Engineer: The target is the transcriptional regulator HipB, from a Campylobacterales toxin-antitoxin system.

Target sequence: MAKKIKPTEYPTSDLELTAEYLGKFIRAKRTNSNLTSHQTALLCNVPVDVITKLENNSGGVTLDSFLKVINGLSINIELTRDNK

Starting minibinder: SLYEHFHFRANFFAGDGDEDDDEPDPPFDAFLAAVRRAYGGSSAEDILAGMFLADFLFFFVTFLLENRLSASELLRIARRVARLLRRRFRRRSQ

Backbone model:
């Protein structure tokens, strides 16, 4: 079944080290990869509610589950100093 | 207004070497001690694995600010935390 997946933009925020930012990044990566939440959960070996909780910033996701998701989506998170 | 904006780019799952995990790292050791103190446990790894993401991020940023860490020190802590938890993650693959 072809699912309607609308790509979302990757976040740009001066509060990048927050759960909200990371959730928006996960949603952007998933939708730009043409994956449903369920497909992503299978890929990352997590329950589907982990994906939805991360993307909606609903809380209740452990660090361990978060790391499984970014690993499964091949997301690299970098911390660099910006001197702008 | 004292902080530059950081582009958050911690490569938590990069396959860099593990020899840094055995070297003395006082900022990382202080971070682990702070985790144990705040959450009342003996195993920082177990605490970190069960910690909610939002709580981890708040604790991590607070630790940075209170200890006036450089970006390089913070990145090293983040990498070591990711490697700690990645070893638990990989055990199912072996």
């Amino acid at each position: 079944m072809a699912k309607k997946i609308k790509p979302t933009e990757y976040p740009t925020s001066d509060l990048e080290l927050t759960a909200e930012y990371l959730g928006k990044f996960i949603r952007a990566k998933r939708t730009n990869s043409n994956l449903t939440s369920h497909q992503t959960a299978l890929l990352c070996n997590v329950p589907v509610d982990v994906i939805t909780k991360l993307e909606n910033n609903s809380g209740g996701v452990t660090l361990d589950s978060f790391l499984k998701v970014i690993n499964g989506l091949s997301i690299n998170i970098e911390l660099t100093r910006d001197n702008k | 207004s004292l902080y530059e904006h950081f582009h958050f780019r911690a490569n938590f799952f990069a396959g860099d070497g593990d020899e840094d995990d055995d070297e003395p790292d006082p900022p990382f050791d202080a971070f682990l001690a702070a985790v144990r103190r705040a959450y009342g446990g003996s195993s920082a790894e177990d605490i970190l694995a069960g910690m909610f993401l939002a709580d981890f991020l708040f604790f991590f940023v607070t630790f940075l600010l209170e200890n006036r860490l450089s970006a390089s020190e913070l990145l090293r802590i983040a990498r070591r935390v990711a490697r700690l938890l990645r070893r638990r993650f990989r055990r199912r693959s072996q």

Analyst: Every structure and every effect on binding discussed here comes from computation rather than experiment.

Engineer: The first variant is L74A. The binder's Leu74, in helix 4, rests against the target's Leu79. What happens?

Analyst: It ranks better and becomes the incumbent, the design that further substitutions build on and are compared with. Ala74 only grazes Leu79, and the binder shifts, giving up some contacts along its strand. The smaller side chain may let it settle more favorably.

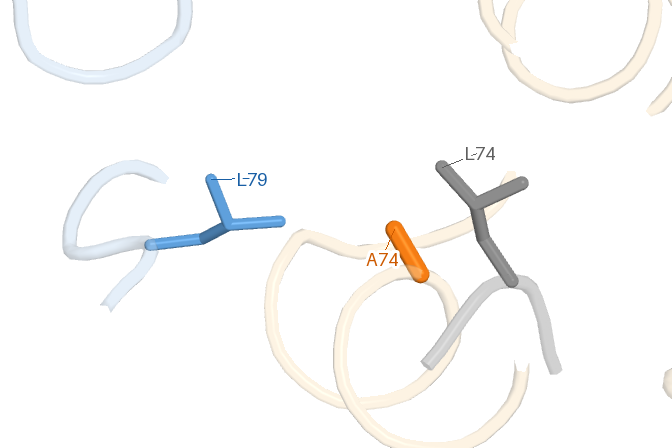
L74A beside the target's Leu79, with the old side chain in gray, the new one in orange and target residues in blue. Only one of the repeated predictions is pictured each time, with dashes for its possible hydrogen bonds; a bond that most other predictions lack is treated as absent in the text.

Engineer: The binder's loop residue Met51 shares a backbone hydrogen bond with the target's Leu63. How does M51Y fare?

Analyst: It ranks far worse, so methionine stays. No reliable pose emerges, which leaves the cause uncertain, but an aromatic ring may be too bulky where the backbones meet.

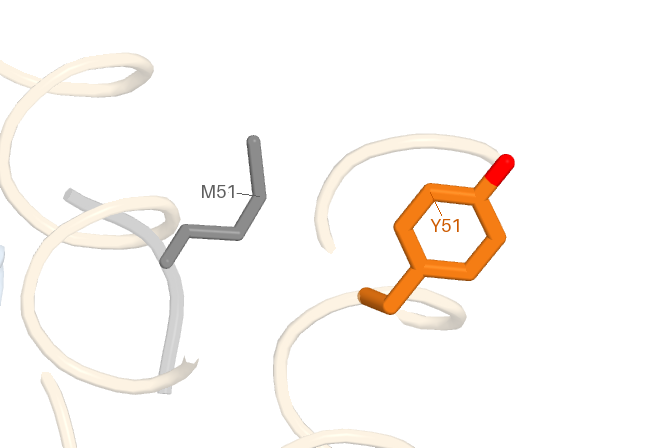
M51Y, with the variant laid onto the earlier design's pose.

Engineer: What about L2Y, in a binder loop where Leu2 has no lasting contact with the target?

Analyst: The ranking hardly moves, and the incumbent stands. Tyr2 finds no steady partner either, so the position probably matters little, although the pose shifts.

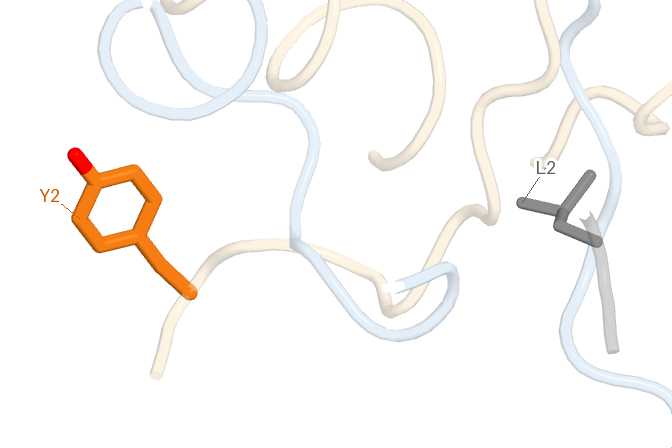
L2Y, with the old binder laid onto the new pose.

Engineer: F58R and F89W come together. The binder's Phe58, in helix 3, has no stable target contact, while Phe89, in helix 4, lies against the target's Asp64.

Analyst: The pair ranks better, and both are carried forward. In a shifted pose, Trp89 meets the target's Leu67, Lys68 and Asn71, while Arg58 stays off the interface. The larger ring plausibly covers more of that target helix, but neither substitution can be credited alone.

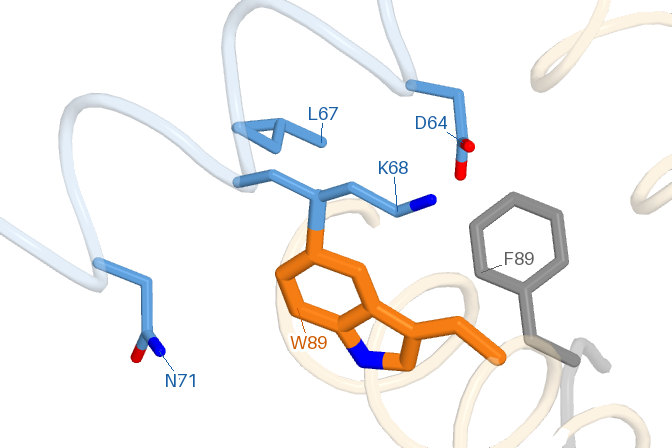
F89W with the target's Asp64, Leu67, Lys68 and Asn71.

Engineer: Next are F56W and L57T, in binder helix 3. Phe56 touches the target's Leu63, and Leu57 sits against the target's Leu17, Thr18, Ala19 and Leu22.

Analyst: This variant ranks worse and is dropped. Trp56 still reaches Leu63, but Thr57 holds none of the leucine's contacts, and the binder's Leu53 loses the target's Leu22. A short, polar threonine probably suits this greasy patch poorly, though the tryptophan may share the blame.

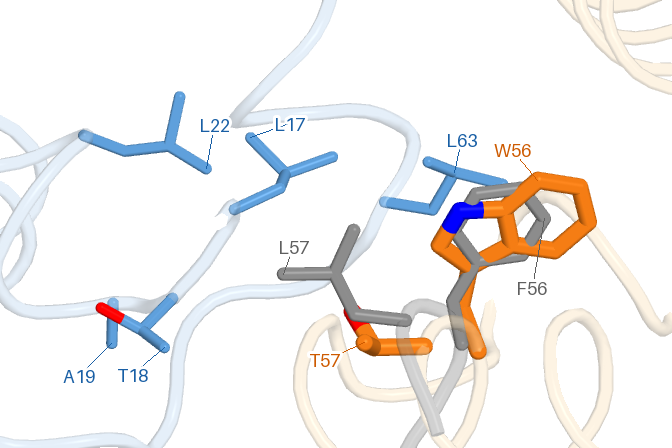
L57T and F56W with the target's Leu17, Thr18, Ala19, Leu22 and Leu63.

Engineer: And L85N? Leu85, in binder helix 4, leans on the target's Leu63 and Leu67.

Analyst: It ranks about the same, so leucine remains. Asn85 keeps the Leu67 contact and hydrogen-bonds to the target's Asp64, which also gains a salt bridge with the binder's Arg88. The polar gains may offset the lost hydrophobic packing.

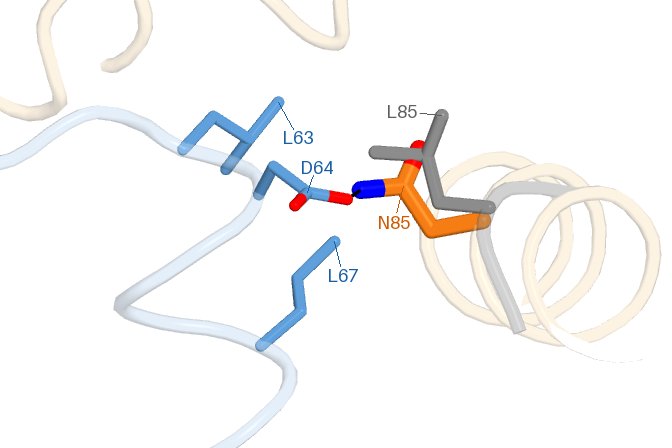
L85N with the target's Leu63, Asp64 and Leu67.

Engineer: On the binder's strand, Asn11 pairs its backbone with the target's Asn76 and both touches and hydrogen-bonds to Glu78. What does N11D do?

Analyst: It ranks level with the incumbent and is set aside. Asp11 merely brushes Asn76. Its negative charge could disfavor Glu78, but the contacts don't explain why losing those bonds costs so little.

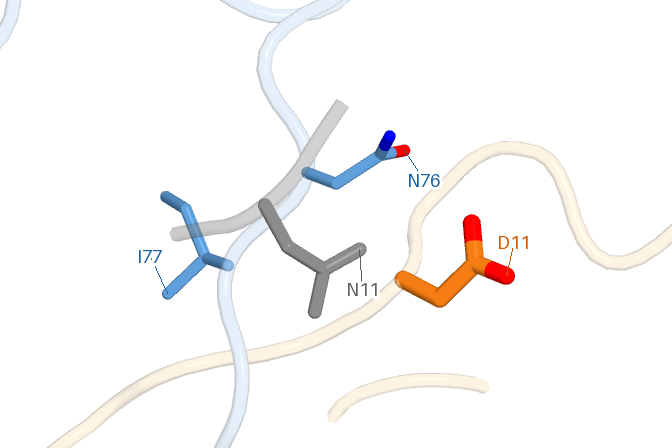
N11D with the target's Asn76 and Ile77, the old binder laid onto the new pose.

Engineer: How about R86H? Arg86, in binder helix 4, only skims the target's Asn71.

Analyst: There is no real change in rank, and arginine stays. His86 has no steady target contact, suggesting that the original touch contributes little.

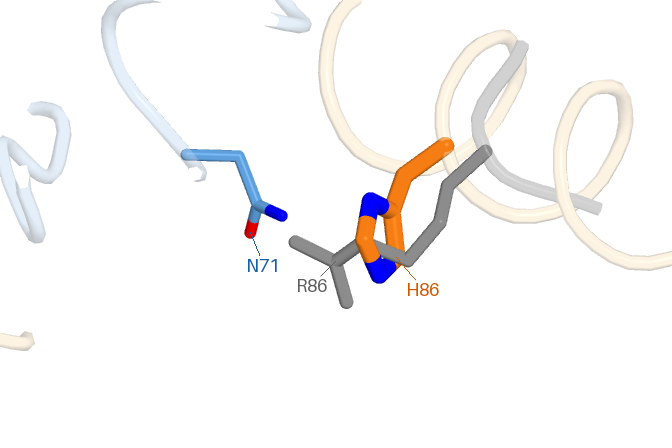
R86H near the target's Asn71.

Engineer: In the same binder helix, Leu75 lies against the target's Glu78. What comes of L75Y?

Analyst: It ranks much the same and is not kept. Tyr75 lightly touches the target's Ile77 and Leu79, while the binder's Asn11 loses its hydrogen bond to Glu78. The ring seems to find no snug fit along this target strand.

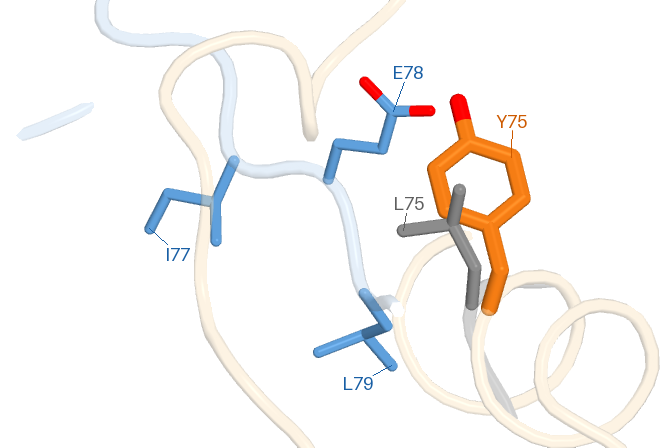
L75Y with the target's Ile77, Glu78 and Leu79.

Engineer: L69F changes a binder loop residue that just reaches the target's Arg81.

Analyst: The ranking holds steady, so the incumbent does too. Phe69 makes a backbone hydrogen bond to Arg81, but the binder's strand loses contacts with the target's Tyr21, Phe25 and Thr80. These changes may cancel out.

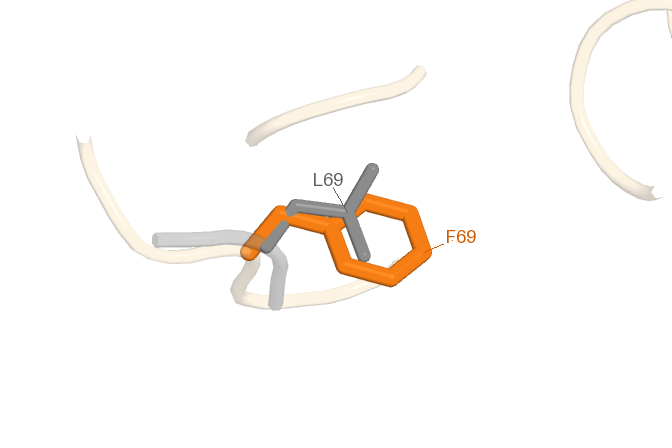
The binder's L69F substitution in close-up.

Engineer: What about A14G, where the binder's loop residue Ala14 grazes the target's Asn76?

Analyst: It is roughly a tie, and alanine stays. Gly14 makes no lasting contact, so the methyl group probably adds little.

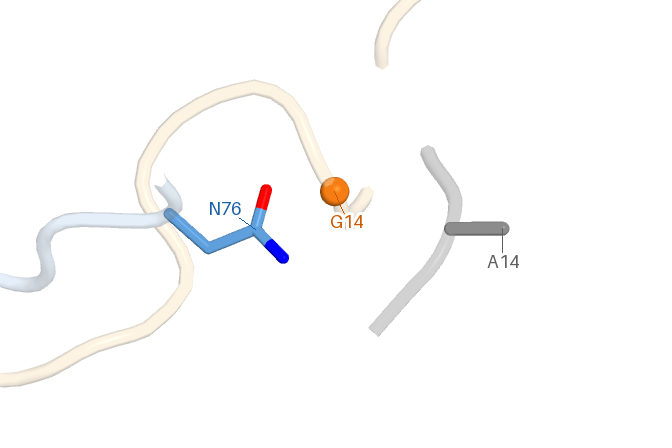
A14G near the target's Asn76, with the old binder laid onto the new pose.

Engineer: A14L replaces that same alanine, together with A71P. Ala71, in binder helix 4, rests on the target's Thr80 and Arg81.

Analyst: Together they rank about the same, and neither is retained. Leu14 only brushes the target's Ser74 and Asn76, and Pro71 keeps the alanine's partners. Neither appears to add much packing.

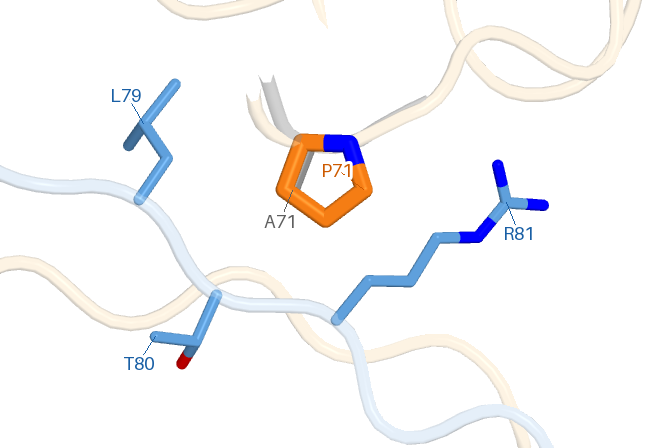
A71P with the target's Leu79, Thr80 and Arg81.

Engineer: How does M51F fare, at the binder methionine whose backbone bonds to the target's Leu63?

Analyst: It ranks far worse and is discarded. As with tyrosine, no dependable pose is predicted. Since phenylalanine lacks the hydroxyl, the ring itself is the likelier problem.

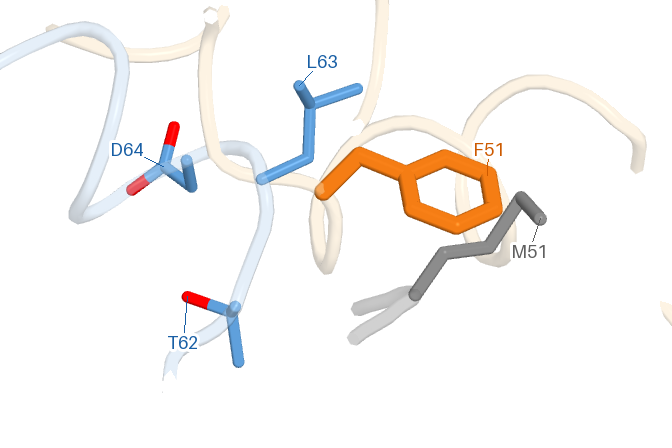
M51F laid onto the earlier design's pose, with the target's Thr62, Leu63 and Asp64.

Engineer: And G15L? Gly15, in a binder loop, has a faint contact with the target's Asn76.

Analyst: It ranks neither better nor worse, so glycine remains. Leu15 finds no steady partner, and its added hydrophobic surface apparently goes unused.

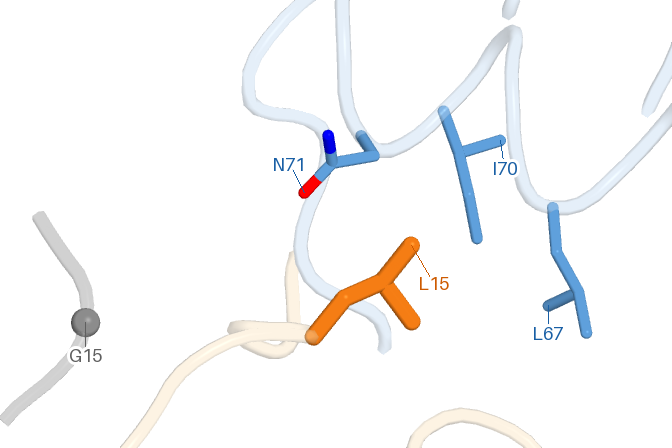
G15L with the target's Leu67, Ile70 and Asn71, the old binder laid onto the new pose.

Engineer: R9N comes with F13Y. The binder's strand residue Arg9 pairs backbones with the target's Glu78, and its loop residue Phe13 makes a backbone hydrogen bond to the target's Asn76.

Analyst: The rank is essentially unchanged, and both are left behind. Asn9 rests against Glu78, and Tyr13 skims Asn76. Both hydrogen bonds go, but the binder's Phe6 gains packing with the target's Leu79, perhaps compensating.

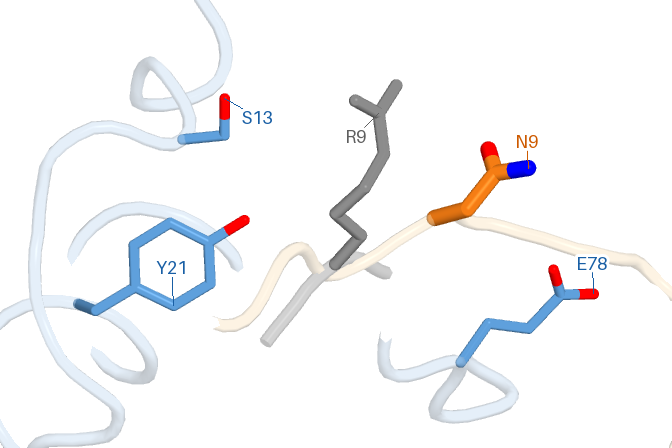
R9N with the target's Ser13, Tyr21 and Glu78.

Engineer: What does L75T do, at the binder leucine lying against the target's Glu78?

Analyst: It ranks better and becomes the incumbent. Thr75 hydrogen-bonds to the backbone of the target's Leu79, and the binder's Arg79 gains a bond to the backbone of the target's Ile77. A hydroxyl on a short side chain seems to suit this strand's available backbone groups, whereas leucine has none and tyrosine holds its own much farther out.

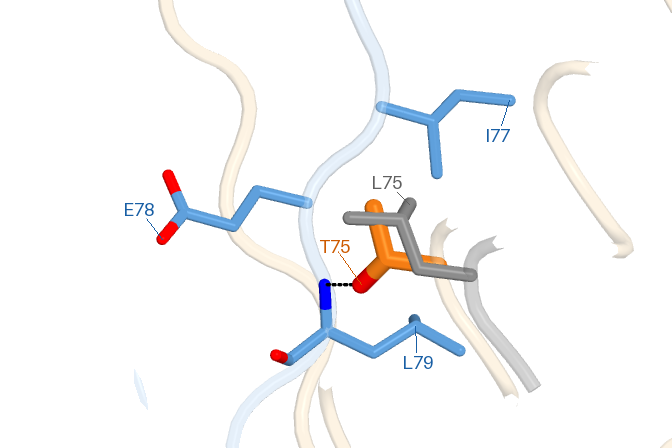
L75T with the target's Ile77, Glu78 and Leu79.

Engineer: What about M51S? The binder's Met51 still has its backbone bond to the target's Leu63.

Analyst: This one ranks worse, so methionine stays. Ser51 preserves the bond, but the binder's Leu57 and Phe60 lose the target's Leu17, and Leu57 also loses Leu22. Methionine's long, flexible side chain may help position helix 3 in a way that neither serine nor a rigid ring can.

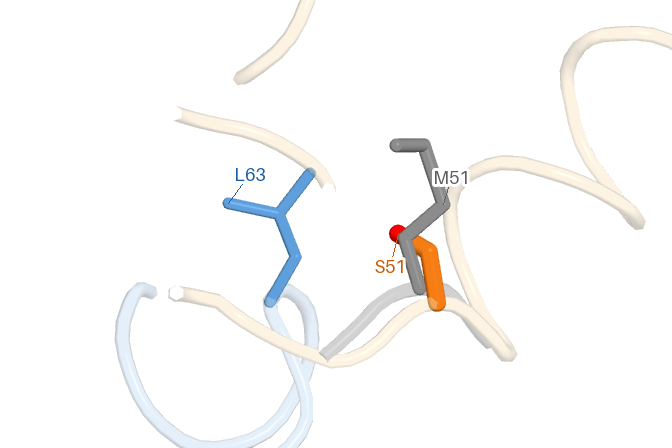
M51S beside the target's Leu63.

Engineer: And F13G? In the incumbent, the binder's Phe13 only grazes the target's Asn76.

Analyst: The variant ranks better and is kept. Gly13 is just as marginal a contact, but the binder's His7 gains a hydrogen bond to the target's Asp82, and the binder's Phe8 and Arg79 gain packing with the target's Ile75 and Ile77, respectively. Removing the ring, which tyrosine preserves, may free the loop and let the neighboring strand settle.

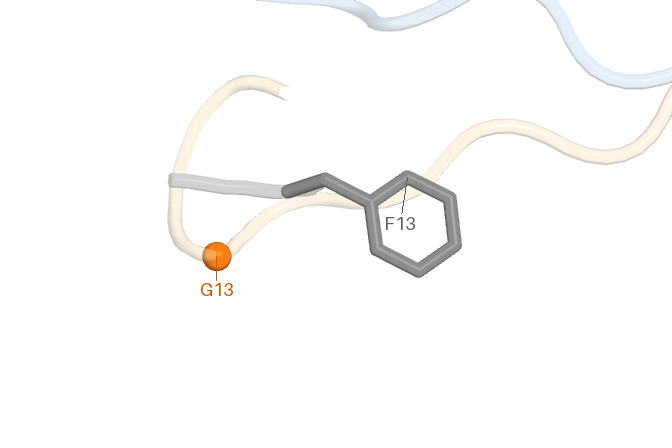
F13G, with the old binder laid onto the new pose.

Engineer: Which design is best overall?

Analyst: The one carrying F13G, F58R, L74A, L75T and F89W. It ranks far better than the start, and its interface is predicted with confidence.

Final sequence: SLYEHFHFRANFGAGDGDEDDDEPDPPFDAFLAAVRRAYGGSSAEDILAGMFLADFLRFFVTFLLENRLSASEATRIARRVARLLRRRWRRRSQ

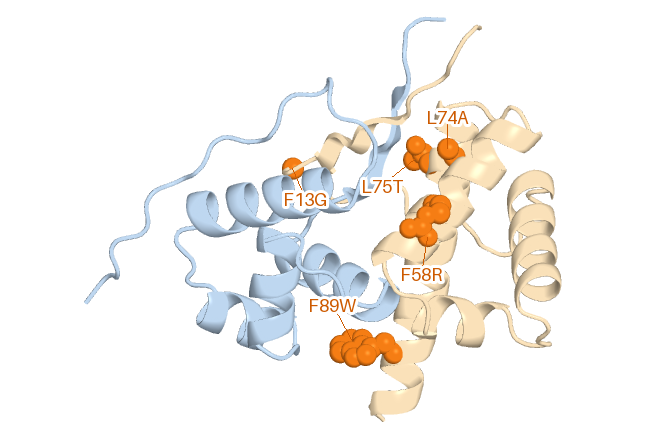
The whole final complex, with the target pale blue, the binder pale orange and side chains that differ from the start as orange spheres.

Engineer: What does this target want from a binder?

Analyst: The predictions favor hydrophobic packing framed by backbone hydrogen bonds. The binder's His7 and Arg9 pair with the target's strand at Thr80 and Glu78, while the binder's Met51 and Leu53 pair with the target's Leu63 and Val61. Nonpolar side chains at binder positions 8, 53, 57 and 60 cover the target's patch around Leu17, Leu22 and Leu79.

In binder helix 4, they favor a small residue at 74 and a short hydrogen-bonding one at 75. Tryptophan at 89, against the target's Lys68, is supported only in combination with Arg58. In the binder's loops, they favor glycine at 13 and methionine at 51.

They disfavor aromatic rings at 51 most strongly, and also serine there and the pairing of Trp56 with Thr57. Extra bulk at peripheral binder positions such as 2, 14 and 15 brings no predicted gain in binding.